The target is a SnoaL-like domain-containing protein. Its binding site combines a largely hydrophobic pocket between helices and strands with an exposed strand edge, the outer face of a helix and the C-terminal tail.

Target sequence: MSTENEIREIVSRYTRAADRRDGEALAQLYEADAVVEVHYHRGPDGMELLGTLSGGAQIAAAMSTAMAPHPPLGWSHHTTYDHLVSVDGDEAGIDTQFITYDVVGTRKPEGGWPAGTFGAQGAIKPIESGYYRFTFRRTDGVWRIRHQDVIHDIPYVF

The starting design is a 65-residue minibinder with three helices: GIFMTYILAQRAAKRIRKRKGSDDVSFDELFAAIKRKAPGISSATLRRAAKILLDFNEKHGITYN

The predicted pose of the binder on its target:
Amino acid sequence: MSTENEIREIVSRYTRAADRRDGEALAQLYEADAVVEVHYHRGPDGMELLGTLSGGAQIAAAMSTAMAPHPPLGWSHHTTYDHLVSVDGDEAGIDTQFITYDVVGTRKPEGGWPAGTFGAQGAIKPIESGYYRFTFRRTDGVWRIRHQDVIHDIPYVF
Amino acid sequence: GIFMTYILAQRAAKRIRKRKGSDDVSFDELFAAIKRKAPGISSATLRRAAKILLDFNEKHGITYN
């Protein structure tokens, strides 16, 4: 596997673990001194910093607690695309777009599905969009996230 | 966003510390503050976020200012 594909796979592990609500798998992707910054991009007016998580311990705490369980019949898909990968020795980066989808299945009626019902039963809704920008460092043959920017391109209100 | 509930708690705790001029942030006041801001997030999730934020801050000596 090429180094560029190794870097892309880490992002895939990140999004798949987020969808599974697997905070332990997510936490393992980060360096002990990693930093996560979360921003809102206001277009030409620049960026607003929404929050920072400093260090792998704080990142793990956030991931172990703040990921709400999926609702009944619910799931999510964190998706990434248009990956711009760079590798320079033991340092690497990826800049990628993301869309997060909320997925909710339709509950089966008490008497069963109506006659003529066919195919997927539910709704898929995009709920967040923006960019992930990661930097990575290779230590002892293992690539880990050193820094991550999560950049929302629609408003996020606290 | 997988970080956003925790960041909500961080921001609320910072505002409470600044208002009081001290590091003394109770679970109850933090939970009440984040519930006011995000009433649509389940109370179980918000209690979990508040507890883990306060436990992390205590363990790592996070202080006012």
């Amino acid at each position: 596997m090429s180094t560029e594909n190794e870097i892309r796979e880490i992002v895939s592990r990140y999004t798949r673990a987020a969808d599974r609500r697997d905070g332990e798998a997510l936490a393992q992707l980060y360096e002990a001194d990693a930093v996560v910054e979360v921003h809102y991009h206001r277009g030409p007016d620049g960026m607003e910093l929404l929050g920072t998580l400093s260090g792998g311990a704080q990142i793990a705490a956030a991931m172990s607690t703040a990921m709400a369980p999926h609702p009944p019949l619910g799931w999510s898909h964190h998706t990434t695309y248009d990956h711009l990968v760079s590798v320079d020795g033991d340092e690497a980066g990826i800049d990628t777009q993301f869309i997060t989808y909320d997925v909710v299945g339709t509950r089966k009626p008490e008497g069963g599905w109506p006659a003529g019902t066919f195919g997927a039963q539910g709704a898929i809704k995009p709920i967040e969009s923006g960019y992930y920008r990661f930097t990575f460092r290779r230590t002892d043959g293992v690539w880990r996230i050193r820094h991550q920017d999560v950049i929302h391109d629609i408003p996020y209100v606290f | 966003g997988i970080f956003m509930t925790y960041i909500l708690a961080q921001r609320a705790a910072k505002r409470i510390r600044k208002r009081k001029g001290s590091d003394d942030v109770s679970f109850d006041e933090l939970f009440a503050a984040i519930k006011r801001k995000a009433p649509g997030i389940s109370s179980a999730t918000l209690r979990r976020a508040a507890k883990i934020l306060l436990d992390f801050n205590e363990k790592h000596g996070i202080t006012y200012n």

All structures and binding outcomes described here are computed, not measured in a laboratory. Mutations always refer to the binder, and target residues are identified as such.

In the starting model, binder I2 and F3 sit among hydrophobic target residues that include Y14, V38 and M63. The rest of helix 1 reaches the target's strand edge and tail, while helix 3 lies along target A57 to A68. Each candidate is made from the best design so far, called the working design, and compared with it.

## Positions 2 and 5

What happens when I2->W + T5->W puts tryptophans in the N-terminal loop and helix 1?

Predicted affinity falls sharply, and the starting design stays. I2 had nestled among target Y14, A18, L26, M63 and M67, while T5 only grazed target A66. The candidate cannot be placed reliably, so its contacts are unknown. Tryptophan may be too bulky for the pocket, though either mutation could be responsible.

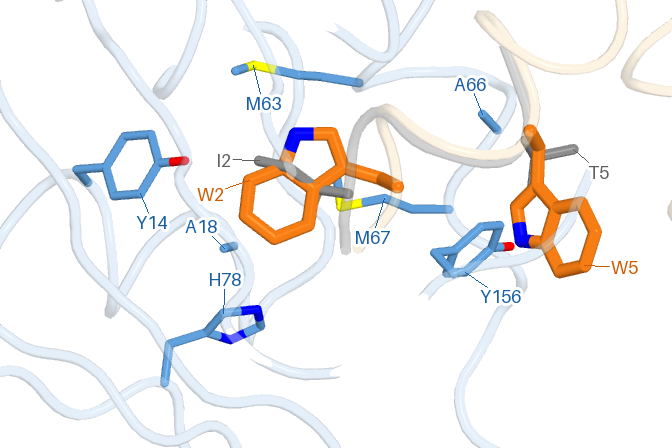
I2->W + T5->W near target Y14, M63 and A66, with old side chains gray, new ones orange and target residues blue. The close-ups each come from a single predicted structure, whose polar contacts are dashed; the description keeps to bonds found in a majority of the models.

## Positions 48 and 56

How does R48->V + F56->K, both in helix 3, affect the complex?

Predicted binding is greatly reduced, and the pair is dropped. V48 still touches target T65 but loses arginine's hydrogen bond to its backbone. F56 had covered target A57 and Q58, whereas K56 reaches only Q58. A flexible, charged lysine is plausibly a poor substitute for a broad aromatic face.

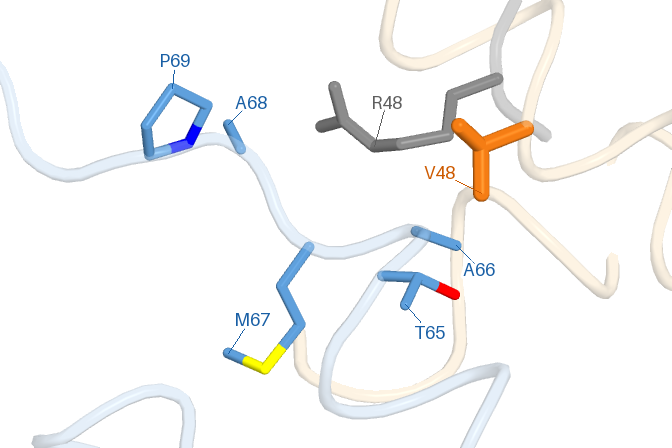
R48->V beside target T65, A66 and A68.

## Positions 4 and 27

What follows from M4->A + F27->E, in helices 1 and 2?

Predicted binding is essentially unchanged, so neither is kept. Alanine gives up methionine's contact with target V38 but retains target Y156 and F158, and binder G1 gains a backbone hydrogen bond to that tyrosine. Position 27 has no lasting target contact either way. A long side chain seems optional at position 4.

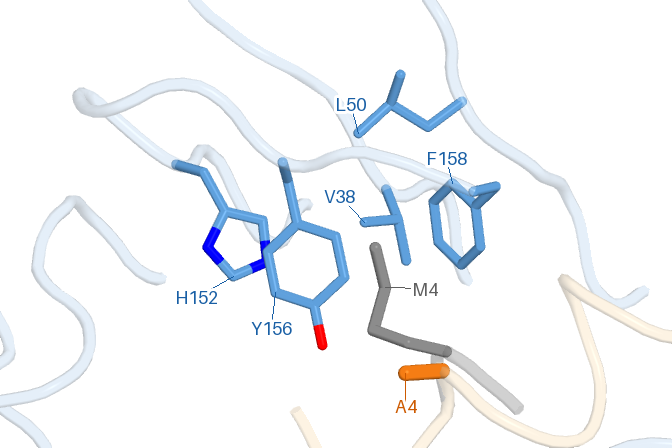
M4->A among target V38, Y156 and F158.

## Positions 1 and 6

How does the design respond to G1->S + Y6->W, at the N-terminus and in helix 1?

Predicted affinity increases, and this becomes the working design. W6 keeps tyrosine's contacts with target L53, Q58 and A62, adds target A61 and hydrogen-bonds to Q58. S1 preserves the backbone bond to target E128. Binder Q10 switches its hydrogen bond from target T52 to Q58, and binder R48 loses its bond to target T65. The indole, with its wider surface and NH donor, is the likelier contributor, but is not tested alone.

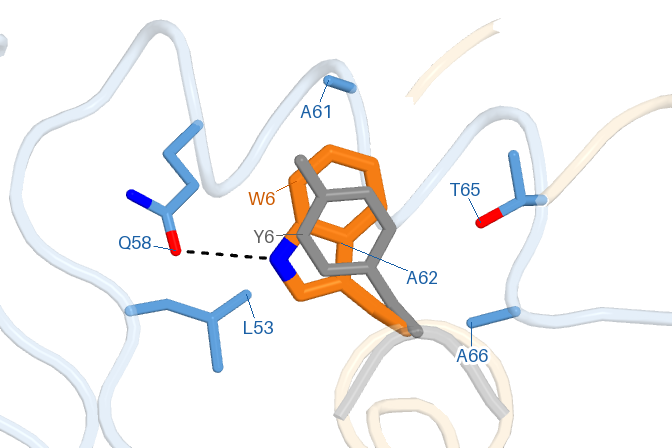
Y6->W with target L53, Q58, A61 and A62.

## Positions 2, 7, 48 and 56

What is the effect of I2->P + I7->E + R48->E + F56->L, spanning the N-terminal loop and helices 1 and 3?

The set is predicted to destabilize the complex severely and is discarded. No dependable bound arrangement emerges. I7 had rested against target V38, G51, L53 and F158, a nonpolar patch where burying glutamate should be costly. The packing of I2 and F56 may also suffer, while R48 had little contact to lose.

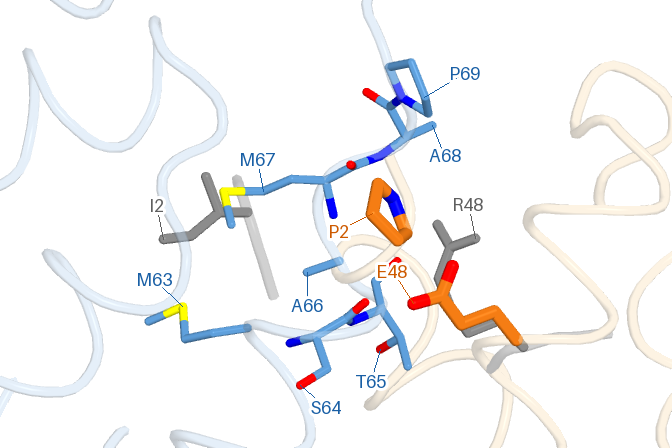
I2->P + R48->E near target M63, T65 and M67, with the candidate laid onto the earlier design's pose.

## Positions 57 and 64

What does N57->T + Y64->S do in helix 3 and the loop beyond it?

Predicted affinity holds about level, and the working design stays. Neither original residue engages the target steadily, nor does T57. S64 just brushes target T52 and binder T63 gains contact with target Q58, apparently too little to matter.

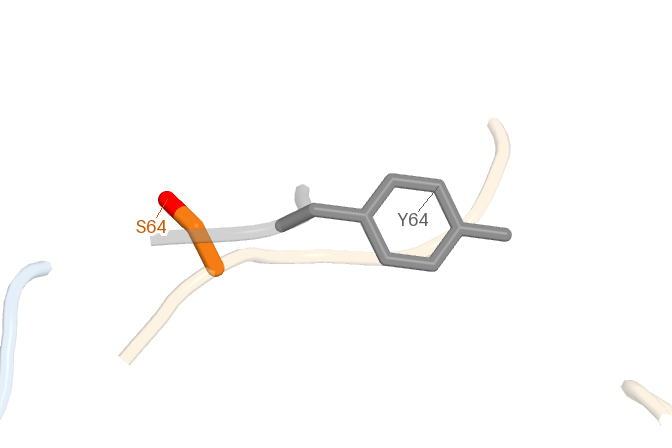
Y64->S, with no target residue close enough to draw.

## Positions 8 and 10

How does helix 1 respond to L8->P + Q10->V?

Predicted affinity decreases steeply, so both are rejected. P8 touches target F158 as leucine did, but V10 cannot replace glutamine's hydrogen bond to target Q58. Binder I2, F3 and M4 also lose some packing. Proline lacks the backbone NH that a helix uses, so distortion could explain these more distant losses.

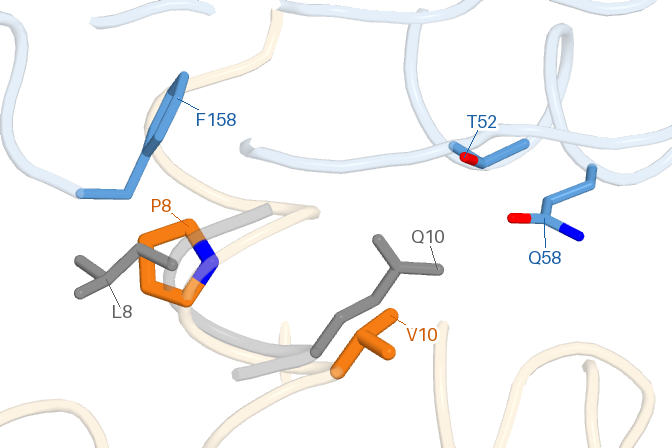
L8->P + Q10->V with target T52, Q58 and F158.

## Positions 5, 41, 49 and 64

What comes of combining T5->N + I41->K + A49->V + Y64->S?

Predicted binding is improved, and all four are carried forward. Where T5 only skimmed target A66, N5 lies against target T65 and hydrogen-bonds to its backbone. V49 in helix 3 meets the same threonine as alanine did, with a larger nonpolar side chain. Loop positions 41 and 64 make no sustained contact. A closer fit around target T65 is a reasonable explanation, although no mutation is isolated.

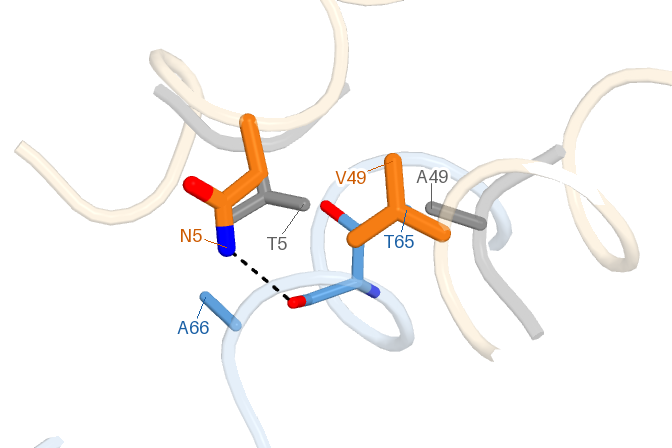
T5->N + A49->V beside target T65 and A66.

## Positions 11 and 48

What happens when R11->W + R48->Q replaces arginines in helices 1 and 3?

Predicted binding is about the same, and the pair is not adopted. W11 keeps the contact with target F158 but loses the hydrogen bond to the backbone of target L50. Q48 gives up arginine's bond to the backbone of target S64. Such bonds may be worth little when water can replace them.

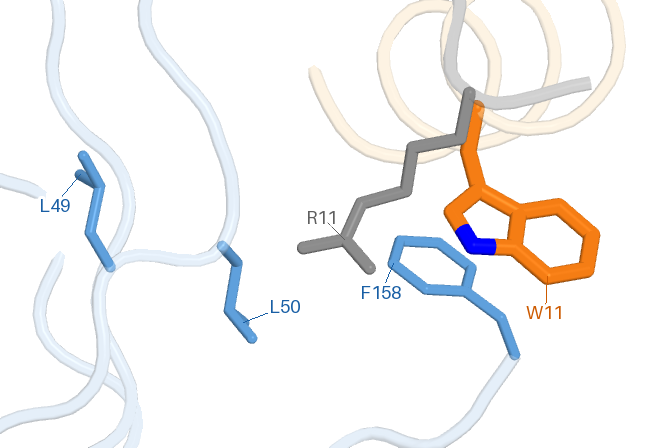
R11->W near target L49, L50 and F158.

## Positions 10 and 63

How does Q10->R + T63->P, in helix 1 and the C-terminal loop, fare?

The pair is predicted to stabilize the complex and enters the working design. Glutamine had bonded to target Q58; arginine does so while also bonding to the backbone of target T52. Its length and multiple donors suit bridging a helix and a strand. P63 settles against target Q58, which threonine had scarcely reached, so both mutations may contribute.

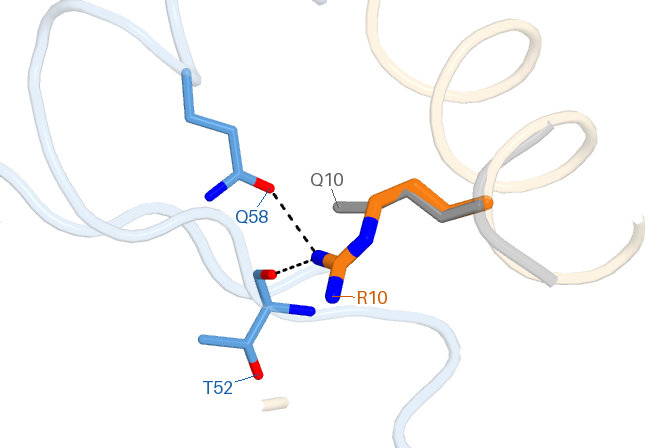
Q10->R with target T52 and Q58.

## Positions 2 and 6

What results from I2->R + W6->T, in the N-terminal loop and helix 1?

Predicted affinity falls a long way, and the candidate, which has no reliable bound model, is set aside. I2 had fitted against target Y14, L26, M63 and A66, an unpromising place for a charge. Threonine is probably too small to span target L53, Q58, A61 and A62 as W6 did.

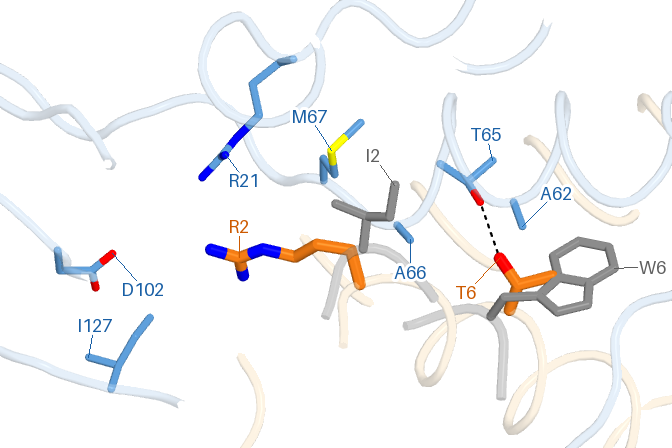
I2->R + W6->T with target R21, A62, A66 and M67.

## Positions 48 and 60

Does R48->K + H60->N in helix 3 make a difference?

Predicted binding is effectively unchanged, so the working design stands. K48 loses the hydrogen bond to the backbone of target S64, and N60 loses histidine's faint contact with target A57. Once again, the bond made by R48 appears dispensable.

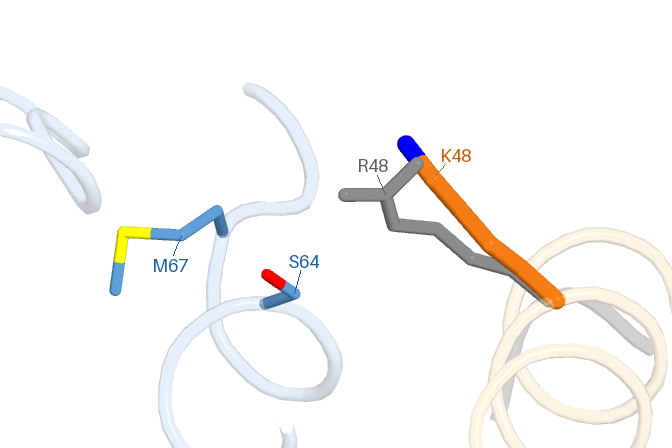
R48->K near target S64 and M67.

## Positions 22 and 43

What about S22->T + S43->D, in a loop and helix 3?

Predicted affinity stays much the same, and neither is retained. These positions make no persistent target contact before or after, so exchanging their small polar side chains plausibly leaves the interface undisturbed.

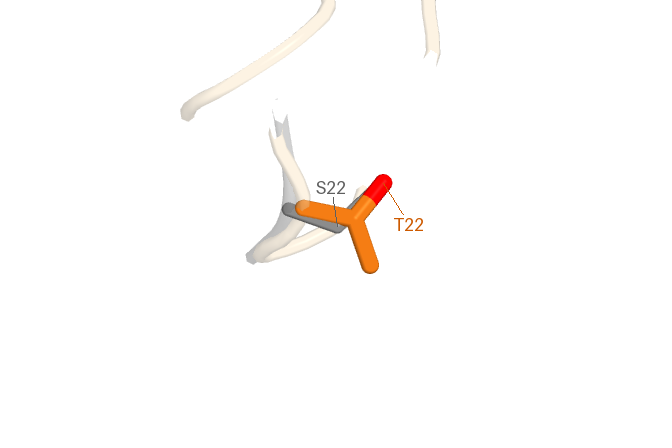
S22->T, with no target residue within drawing range.

## Positions 1, 4, 11 and 48

Where does S1->N + M4->F + R11->H + R48->K leave the design?

Predicted binding is reduced, and the set is dropped. At the N-terminus, N1 adds a hydrogen bond to target H152. In helix 1, F4 loses target V38, while H11 preserves arginine's contacts. K48 in helix 3 loses the bond to target S64. Both losses were tolerated earlier, so they hardly explain the result. Binder N5 also leaves target T65 to bond with the backbone of target A66, which may signal a less favorable fit.

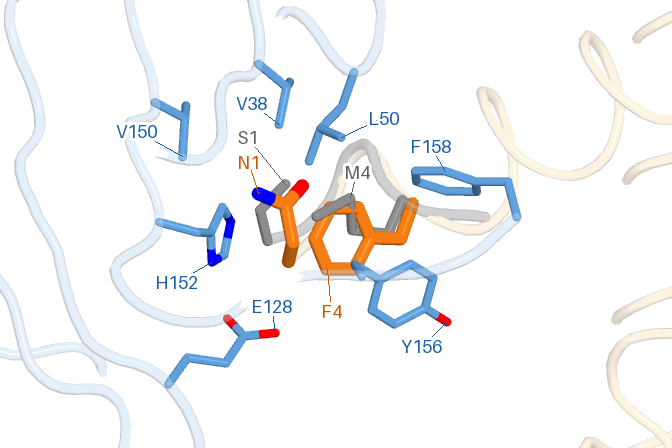
M4->F + S1->N among target V38, E128, H152 and F158.

## Positions 3 and 11

What is the outcome of F3->I + R11->F in helix 1?

Predicted affinity decreases greatly, and neither is kept. I3 retains target V38, L53 and M63 but no longer reaches target V36, Q148 or V150 on the strands. F11 still meets target F158 without bonding to target L50, much like the tolerated W11. That comparison points toward an underfilled pocket at position 3.

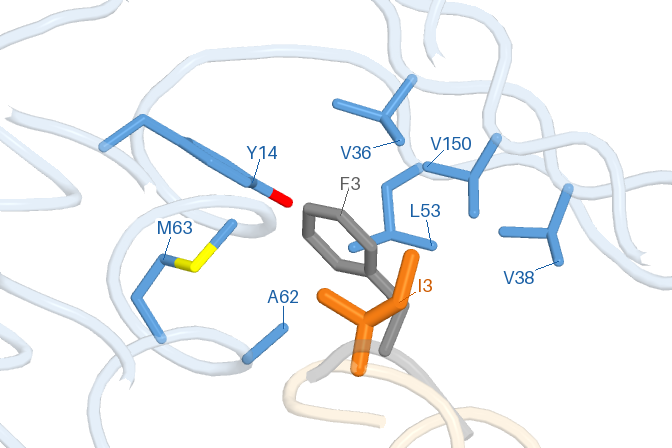
F3->I among target V36, V38, L53, M63 and V150.

## Positions 3 and 48

How does F3->L + R48->W, in helices 1 and 3, compare with the working design?

It is predicted to destabilize the complex strongly and is rejected. Of phenylalanine's partners, L3 keeps only target V38 and M63. W48 maintains the bond to the backbone of target S64 and adds packing on target T65. Leucine is therefore the likelier cause, suggesting that the pocket needs the ring's size and shape as well as hydrophobicity.

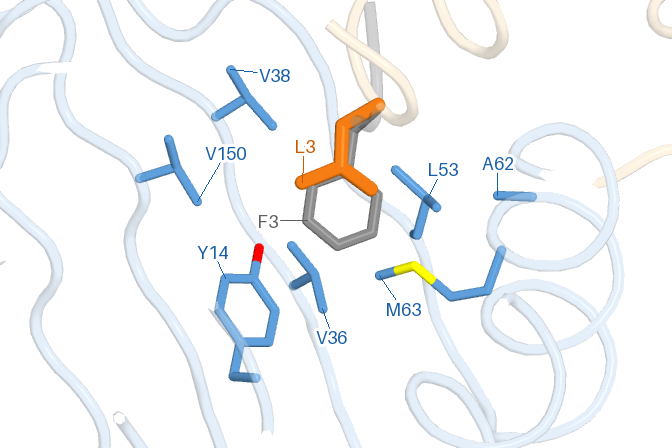
F3->L with target V36, V38, M63 and V150.

## Positions 5 and 56

What does N5->M + F56->G do to the interface of helices 1 and 3?

Predicted affinity falls sharply, leaving the working design in place. Neither new residue holds a target contact. Methionine cannot donate asparagine's hydrogen bond to target T65, and glycine removes the ring that covered target A57, Q58 and A61. Glycine may also loosen helix 3, consistent with binder P63 and N65 losing their contacts. The two mutations' effects cannot be separated.

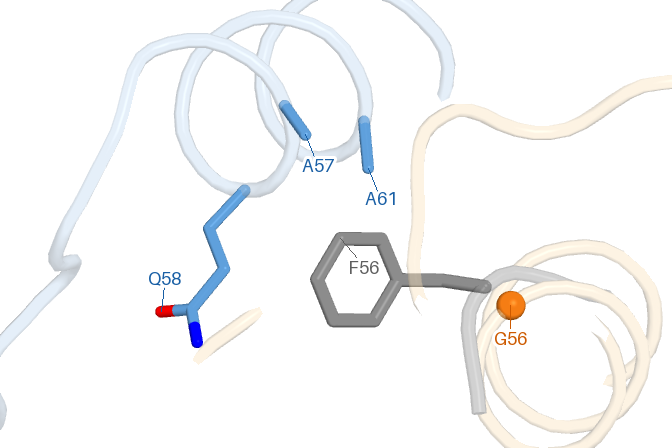
F56->G beside target A57, Q58 and A61.

The best design overall is the one reached with Q10->R + T63->P, which also carries G1->S + Y6->W and T5->N + I41->K + A49->V + Y64->S. Its predicted binding is greatly improved over the start, and its interface is modelled with confidence.

Final sequence: SIFMNWILARRAAKRIRKRKGSDDVSFDELFAAIKRKAPGKSSATLRRVAKILLDFNEKHGIPSN

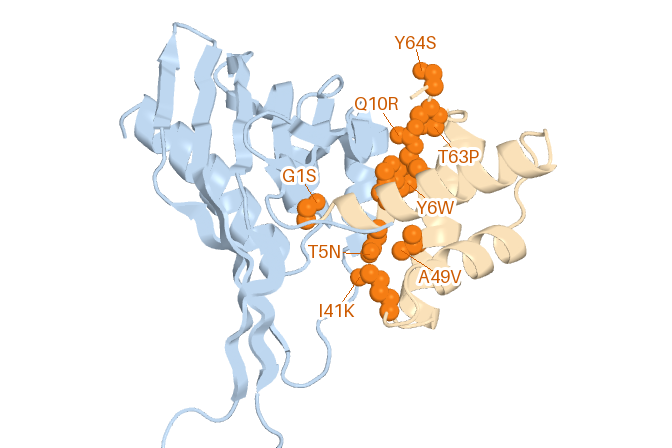
The whole final complex, with the target pale blue, the binder pale orange and side chains that differ from the start shown as orange spheres.

For this target, the predictions favor a hydrophobic anchor near the binder's N-terminus: a branched aliphatic I2 against target Y14, L26 and M63, an aromatic F3 reaching target V36 and V150, and a nonpolar I7 between target V38 and F158. They also favor broad rings at binder positions 6 and 56, covering the target helix around Q58 and A61.

Around that core, the preferred designs carry donors that reach the target's backbone, with binder N5 bonding to target T65 and binder R10 bridging the backbone of target T52 and target Q58. Binder V49 and P63 supply compact packing nearby. Positions 4, 11 and 48 tolerate some substitutions despite touching the target.

The predictions argue against charge or excess bulk in the anchor, aliphatic replacements for F3, proline within helix 1, and removing the rings at positions 6 and 56. Because every candidate combines mutations, these preferences remain inferences about the individual positions.